# Side-chain swaps in a nanobody against archaeal CheY

The target was an archaeal CheY, a chemotaxis response regulator.

Target sequence: MAKILVVDDSFEDLSAIKQALVKEKHVVTTATNGAQALDVVKATTFDLILLDIKMPTLSGYDLFRLLKEKLNGRTKIVFISIVPKGEVDGSGISGFIQKPFSQKSLADGVKKALGNK

Starting nanobody (VHH): QVQLVESGGGLVQAGGSLRLSCAASESLSSLYAMGWFRQAPGPEREFVATIRTSDGYTYYRNSVKGRFTISRDNAKNTVYLQMNNMKPEDTAVYYCAAAGKYDGYYGYGYHYWGQGTQVTVSS

The predicted pose of the binder on its target:
């Protein structure tokens, strides 16, 4: 069981991600934009943040940089994206999950990220 | 079981244009995304462009951005790739691909593939 924040501006994608993570018995908080995500991390600590890198107002890369400045090294950050892994700058992330995902691919990606030291 | 049929490939001189089409056997709205990939001589297919079906969001490989445009016609269940200012390095077999929606999907990513269409850019 882990406390997970999911940041994604797509209602369909947020719903799918949350449903899959709750099925894996994680506690899930969602945010639909960068400002909301930054507010949430001020109030609550998370084990993992799943971050969509393609958002309209604040890119996932910009949000990643801001989160790294605010968070200690314990919180893992994983990109989740419609874009294939080879097209994503993954410097400093703990993992990558391609959208759309299966229950297995999401669960495996989360487990791997939480198991990294 | 989504069937995808590409057309529009062929030979073009450098600087020229081609338009690829990909007809899907079912409604685009029943899919999560459609995209184009290509394979030059070598081991791997590379991503070219994708369009998310719910809102029309598009993303391009950097080397084609500004030259290629992905678009769709929902009434015809068809996705297009307009390729302008083509270069010899664009020579490849181009594949149409589709990703299913979360609620009926096995695996992840782009699950359905066409047979491919050859595009050759002469210098």
């Amino acid at each position: 069981m882990a406390k997970i924040l999911v940041v994604d501006d797509s209602f369909e994608d947020l719903s799918a991600i949350k449903q899959a993570l709750v099925k894996e018995k994680h506690v899930v908080t969602t945010a639909t934009n960068g400002a909301q995500a930054l507010d949430v991390v001020k109030a609550t600590t998370f084990d993992l943040i799943l971050l969509d890198i393609k958002m309209p107002t604040l890119s996932g890369y910009d949000l990643f940089r801001l989160l790294k400045e605010k968070l200690n090294g314990r919180t893992k950050i994983v990109f989740i994206s419609i874009v294939p892994k080879g097209e994503v700058d993954g410097s400093g992330i703990s993992g990558f999950i391609q959208k759309p995902f299966s229950q297995k691919s999401l669960a495996d990606g989360v487990k791997k990220a939480l198991g990294n030291k | 079981q989504v069937q995808l049929v590409e057309s529009g490939g062929g030979l073009v001189q450098a600087g020229g244009s081609l338009r690829l089409s990909c007809a899907a056997s079912e409604s685009l709205s029943s899919l999560y995304a459609m995209g184009w990939f290509r394979q030059a001589p070598g081991p791997e297919r590379e991503f070219v462009a994708t369009i998310r079906t719910s809102d029309g969001y598009t993303y391009y490989r950097n080397s084609v951005k500004g030259r290629f445009t992905i678009s769709r016609d929902n009434a015809k269940n068809t996705v297009y790739l307009q390729m302008n200012n083509m270069k010899p390095e664009d020579t490849a077999v181009y594949y149409c691909a589709a990703a299913g929606k979360y609620d009926g999907y096995y695996g992840y990513g782009y699950h359905y593939w066409g047979q491919g269409t050859q595009v050759t850019v002469s210098s």

The site on CheY combined helix residues (E12, D13, A16), the strand residue Q98 and loops carrying K54, P56, I82 to P84, E87 and K99 to S102. All structures and binding outcomes here are computed predictions, not experimental measurements. Numbering is sequential along each chain, not an antibody scheme. Swaps are all in the nanobody, and each mutant was compared with the parent sequence, the best design up to that point.

## 1. Y102->D

In CDR3, Y102 hydrogen-bonded to CheY's D13 and lay against D13, A16, P100 and F101. The swap was strongly disfavored by the calculation, and no reliable pose emerged. Aspartate probably both lost the ring's packing and brought a negative charge near an acidic helix.

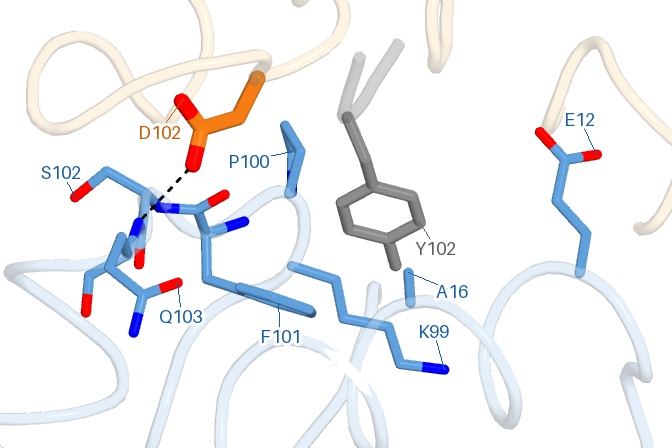
Y102->D near CheY's E12, A16, P100 and F101, with the old side chain gray, the new one orange and target residues blue. Each close-up shows one of several predicted models, with close polar atoms joined by dashes; some don't hold up in repeat predictions, and the text doesn't count them.

## 2. Y32->L/Y110->L

Y32 in CDR1 also hydrogen-bonded to the target's D13, and contacted I82, K99 and P100; Y110 in CDR3 only grazed CheY's I82 and Q98. This mutant ranked far lower, with its placement uncertain. Leucine cannot make that hydrogen bond, but either swap could have been responsible.

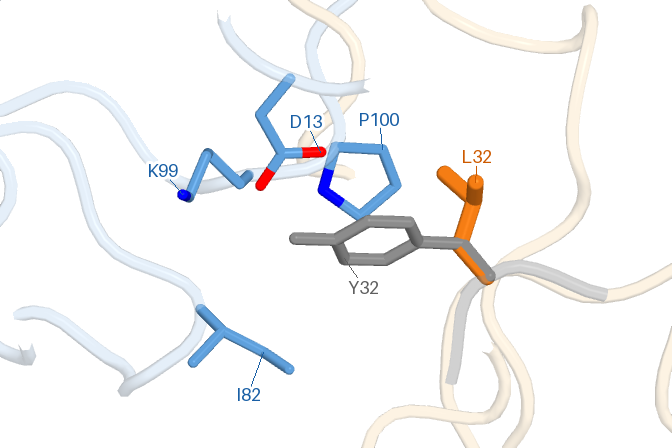
Y32->L overlaid on the parent's pose, with CheY's D13, I82, K99 and P100.

## 3. Y59->L/Y110->R

Y59 in CDR2 rested on CheY's V83, while Y110 sat at the edge of the interface. Computed binding went down sharply, and the complex could not be modelled with confidence. The two swaps' effects could not be separated.

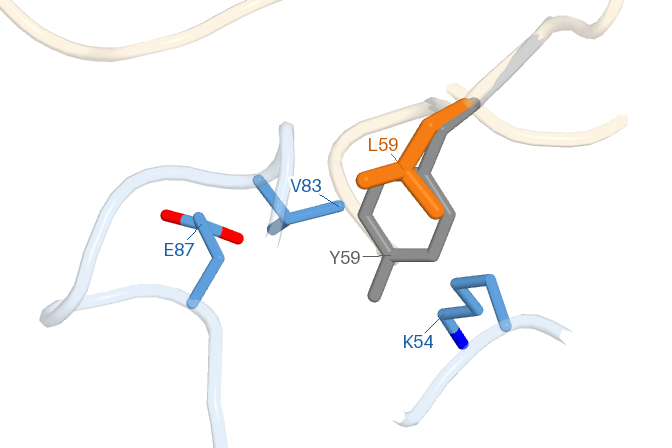
Y59->L overlaid on the parent's pose, near CheY's K54, V83 and E87.

## 4. S54->G/G109->D

S54 in CDR2 brushed the target's E12, and G109 in CDR3 made a backbone-to-backbone hydrogen bond with CheY's P100. The pair ranked much lower and gave no dependable pose. A side chain at 109 may have crowded that close approach, though S54->G was not tested alone.

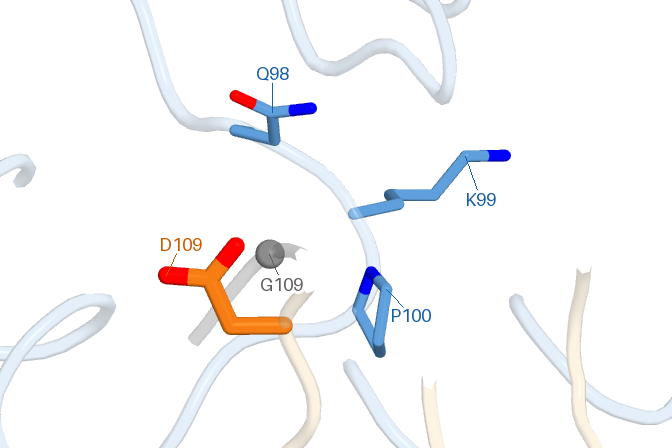
G109->D overlaid on the parent's pose, beside CheY's Q98, K99 and P100.

## 5. Y32->W

Y32 spanned the target's D13, I82, K99 and P100. The calculation heavily disfavored tryptophan here, leaving the binding mode unresolved. Aromatic character was apparently insufficient: the larger ring lacks tyrosine's hydroxyl and may not have fitted.

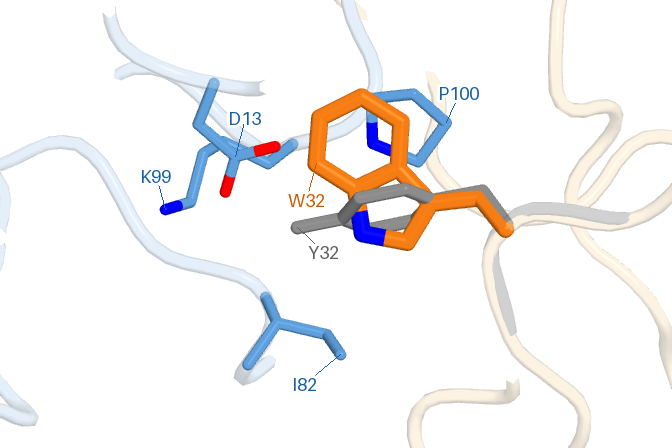
Y32->W overlaid on the parent's pose, among CheY's D13, I82, K99 and P100.

## 6. A99->Y/Y102->D

The small A99 of CDR3 sat against CheY's P100, and Y102 reached from that proline to D13. Computed binding went far down, without a trustworthy pose. Y102->D had done as much alone, so little could be learned about A99->Y.

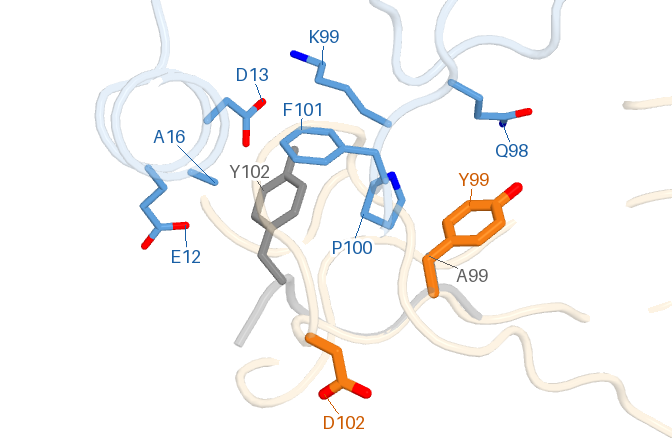
A99->Y/Y102->D overlaid on the parent's pose, near CheY's D13, A16, P100 and F101.

## 7. Y102->F/G109->M

Both original residues made hydrogen bonds to the target, Y102 with D13 and G109 with the P100 backbone. The mutant ranked far below the parent sequence and could not be docked convincingly. The missing hydroxyl, the added bulk at 109, or both might explain it.

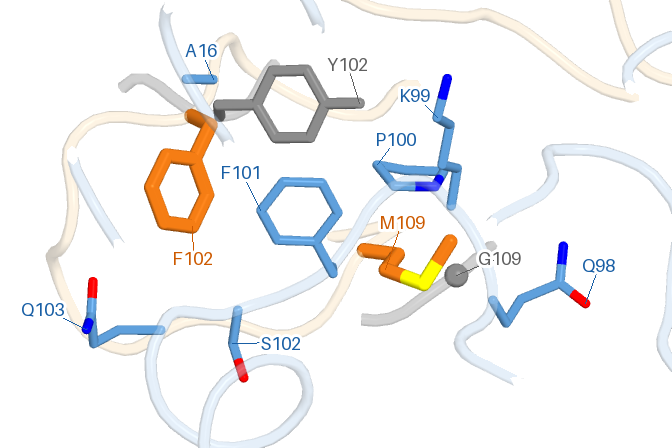
Y102->F/G109->M beside CheY's A16, Q98, P100 and F101.

## 8. R52->F

R52 in CDR2 formed a salt bridge with CheY's D13 and leaned on I82, although it lay near the like-charged K99. Computed binding went down.

The nanobody shifted, placing F52 against the target's K54 and I82. Its D55 gained a salt bridge to CheY's K54, and its Y59 hydrogen-bonded to CheY's Y61 and E87 backbone. However, Y32 lost its hold on the target's D13 and K99. The new bonds seemingly could not replace the anchoring at D13.

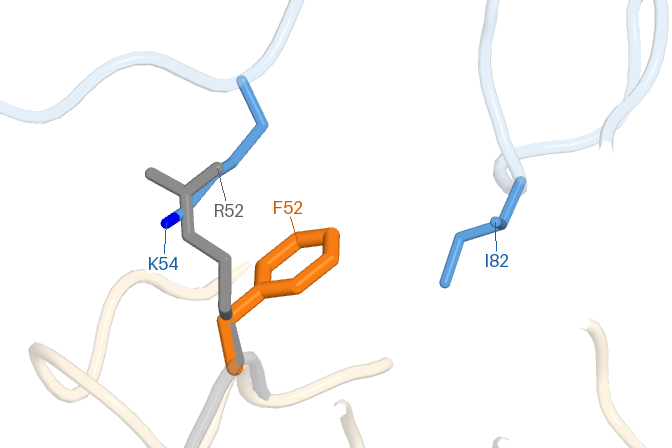
R52->F with CheY's K54 and I82, the old binder overlaid on the new pose.

## 9. Y110->V

Y110 had only slight contact with the target's I82 and Q98. Valine was strongly disfavored by the calculation, and no clear pose was found. Such light contacts do not explain the result; perhaps the ring supported the shape of CDR3.

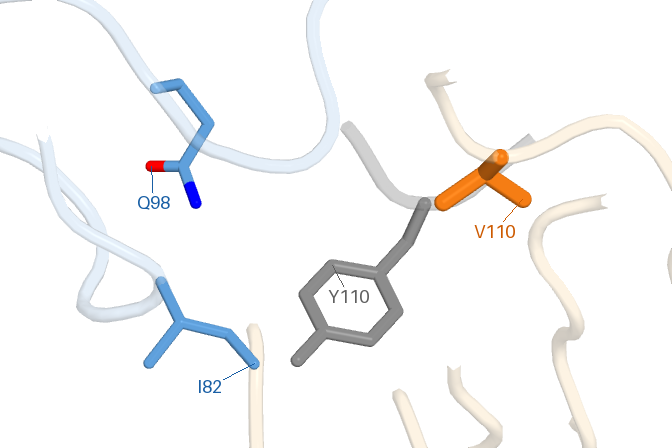
Y110->V near CheY's I82 and Q98.

## 10. G100->F

The nanobody's G100, in CDR3, just reached CheY's P100. This mutant ranked lower, and its pose was unreliable. The loop may have needed glycine's small size or backbone freedom.

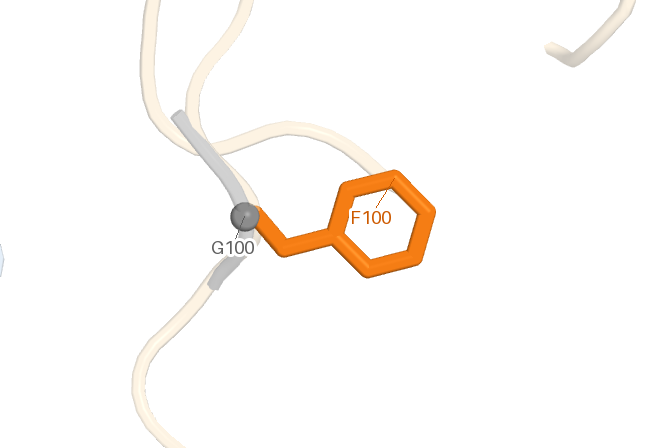
G100->F, with no target residue close enough to be drawn.

## 11. Y102->W

Y102 combined a hydrogen bond to the target's D13 with packing on A16, P100 and F101. With tryptophan, computed binding went down steeply and the complex was poorly defined. As at position 32, a bigger ring probably could not reproduce tyrosine's fit and hydrogen bond.

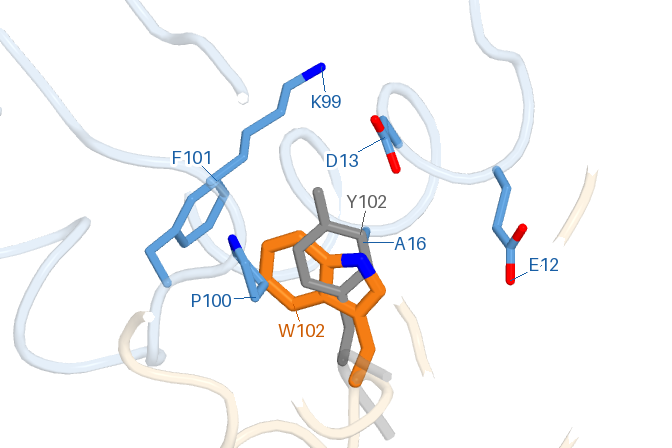
Y102->W among CheY's D13, A16, P100 and F101.

## 12. Y57->I

Y57 in CDR2 lay against CheY's K54. The swap was favored by the calculation, and this mutant became the parent sequence.

I57 contacted the target's P56 instead. The nanobody's F47, Y59 and R61 added packing with CheY's V83, I82 and E87, respectively, while Y108 left CheY's S105 and G109 lost its backbone hydrogen bond. A compact hydrophobic side chain suits a proline ring, and may have let this side of the nanobody settle closer.

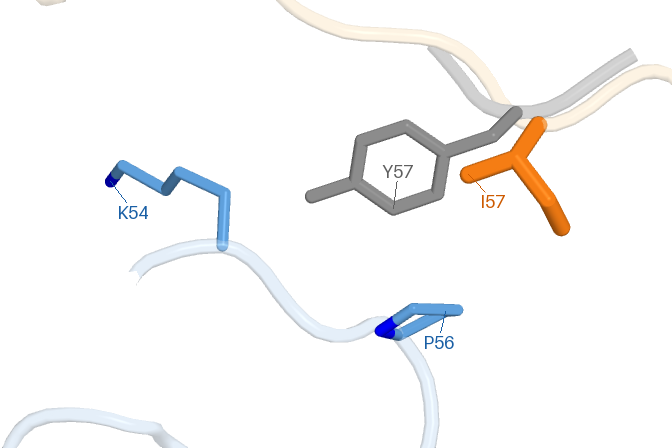
Y57->I beside CheY's K54 and P56.

## 13. Y32->K/Y102->F

In the new parent sequence, both tyrosines still hydrogen-bonded to CheY's D13 and contacted P100. Replacing them ranked far lower and yielded no credible pose. Lysine could in principle pair with aspartate, but it apparently did not make up for losing both hydroxyls and one ring.

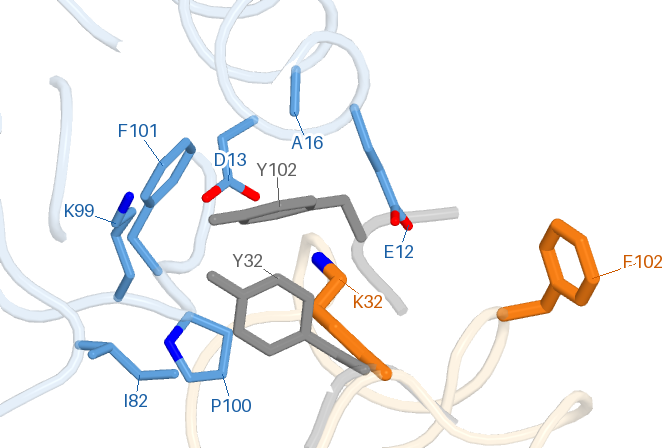
Y32->K/Y102->F overlaid on the parent's pose, near CheY's D13, I82, P100 and F101.

## 14. Y108->M

Y108 in CDR3 now rested on the target's F101 and S102. Computed binding stayed about level, so the parent sequence was kept. M108 only skimmed CheY's Q98, P100 and S105, and the G109 backbone hydrogen bond returned. The ring seemed dispensable, or its loss was offset by that bond.

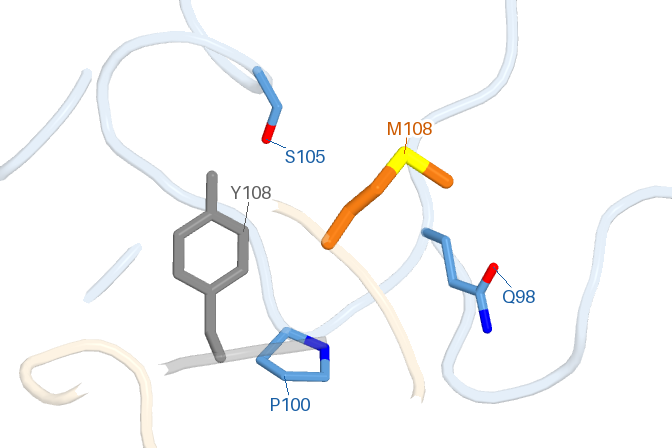
Y108->M near CheY's Q98, P100 and S105, the old binder overlaid on the new pose.

## 15. Y59->I/Y110->K

Y59 covered CheY's K54, I82 and V83, whereas Y110 had no consistent target contact. The calculation strongly disfavored the pair.

I59 kept the same partners and K110 found none, but the pose moved. The nanobody's H111 met CheY's P100, while F47 lost CheY's V83 and Y102 lost D13. Given the Y110->V result, a disturbed CDR3 was plausible, though Y59->I may have contributed.

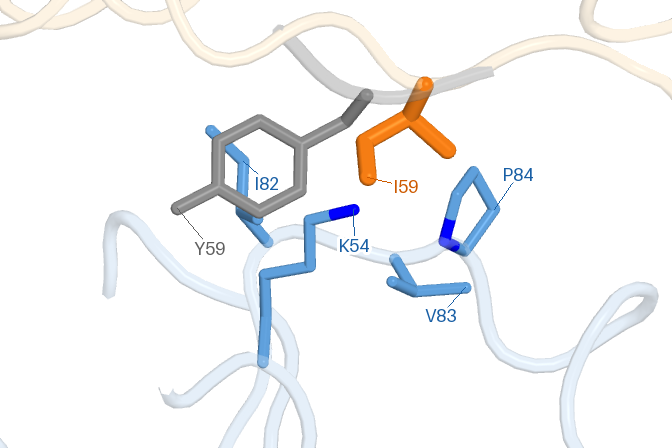
Y59->I beside CheY's K54, I82, V83 and P84.

## 16. Y102->V

Y102 still linked the target's D13 and A16 with P100 and F101. Valine ranked lower. It retained contact with A16 and F101 but lost D13 and P100, suggesting that a short hydrophobic group could do only part of tyrosine's job.

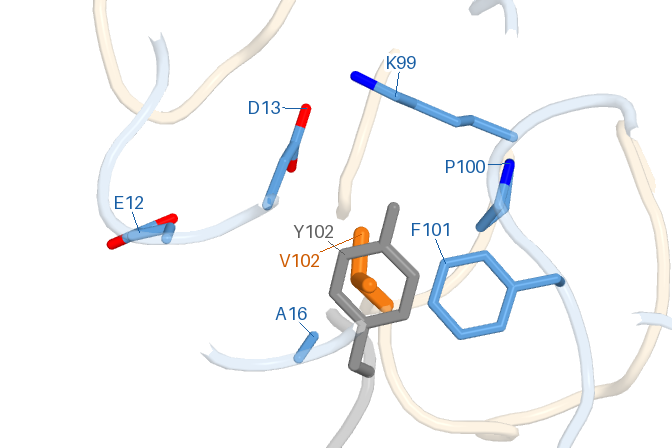
Y102->V among CheY's D13, A16, P100 and F101.

## 17. Y108->S/Y110->F

Y108 contacted CheY's F101 and S102, and Y110 had no lasting partner on the target. Computed binding went up, and both swaps were carried into the parent sequence.

S108 lightly touched CheY's Q98, P100, F101 and S105, F110 grazed I82 and Q98, and G109 regained its hydrogen bond to P100. That bond had also returned with Y108->M without a gain, so it was unlikely to be the whole reason. A smaller residue at 108 with a ring retained at 110 may have seated the loop better, but neither swap was isolated.

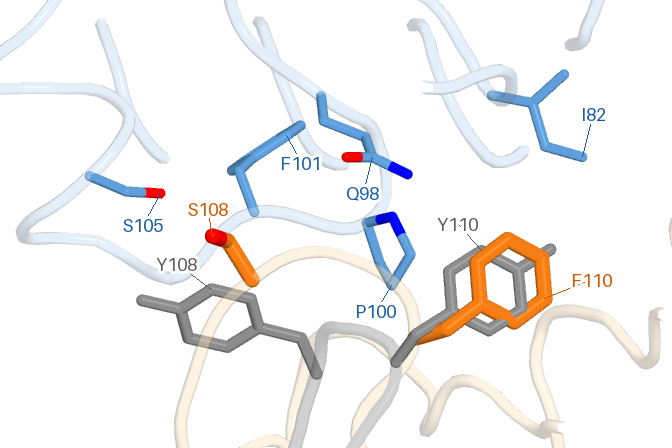
Y108->S/Y110->F near CheY's I82, Q98, P100, F101 and S105, the old binder overlaid on the new pose.

## 18. R52->Q/Y105->T

R52 held its salt bridge to the target's D13 and its contact with I82; Y105 in CDR3 made no regular contact with CheY. The mutant ranked far lower.

Q52 scarcely reached D13 or I82, and T105 stayed off the target. The nanobody's F47 also lost CheY's V83, and its K101 lost a salt bridge to CheY's E12. Removing the charge at 52 was the likelier cause, consistent with R52->F, but Y105->T could not be excluded.

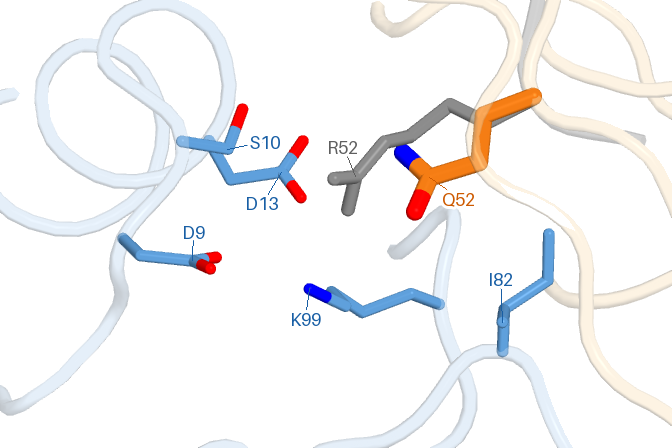
R52->Q near CheY's S10, D13, I82 and K99.

## What the predictions favored against CheY

The best design was mutant 17, carrying Y57->I/Y108->S/Y110->F. It ranked far higher than the starting nanobody, with a confidently predicted interface.

Final sequence: QVQLVESGGGLVQAGGSLRLSCAASESLSSLYAMGWFRQAPGPEREFVATIRTSDGITYYRNSVKGRFTISRDNAKNTVYLQMNNMKPEDTAVYYCAAAGKYDGYYGSGFHYWGQGTQVTVSS

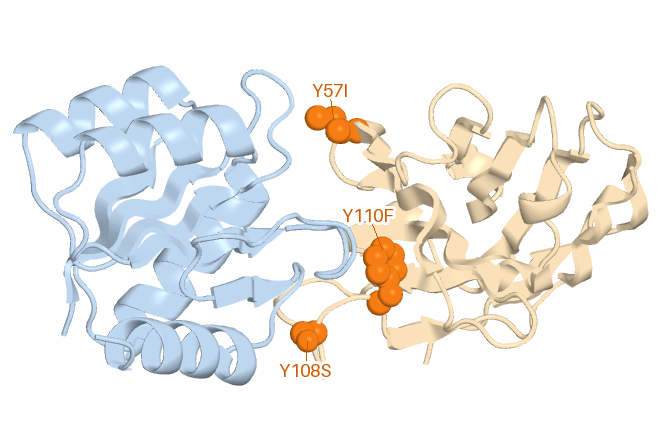
The final complex, with CheY pale blue, the nanobody pale orange and side chains differing from the start as orange spheres.

Above all, the predictions favored keeping three nanobody residues around CheY's D13: Y32 and Y102, which both hydrogen-bonded to it and packed on P100, and the positively charged R52. Every mutant altering one of them ranked lower, even with another aromatic. Nearby, the nanobody's K101 paired with CheY's E12.

The target's I82 to P84 stretch was covered by the nanobody's T50, Y59 and framework residues F37 and F47, with R61 pairing with CheY's E87. At nanobody position 57, isoleucine against CheY's P56 was preferred to tyrosine.

In CDR3, the calculation favored keeping G100 and, on less direct evidence, the small A99 and G109 against CheY's P100. Position 108 did not need a ring, whereas every mutant without one at 110 ranked far lower. The main things to avoid were removing D13's partners, adding bulk at the CDR3 glycines, and assuming that a residue with few target contacts was free to change.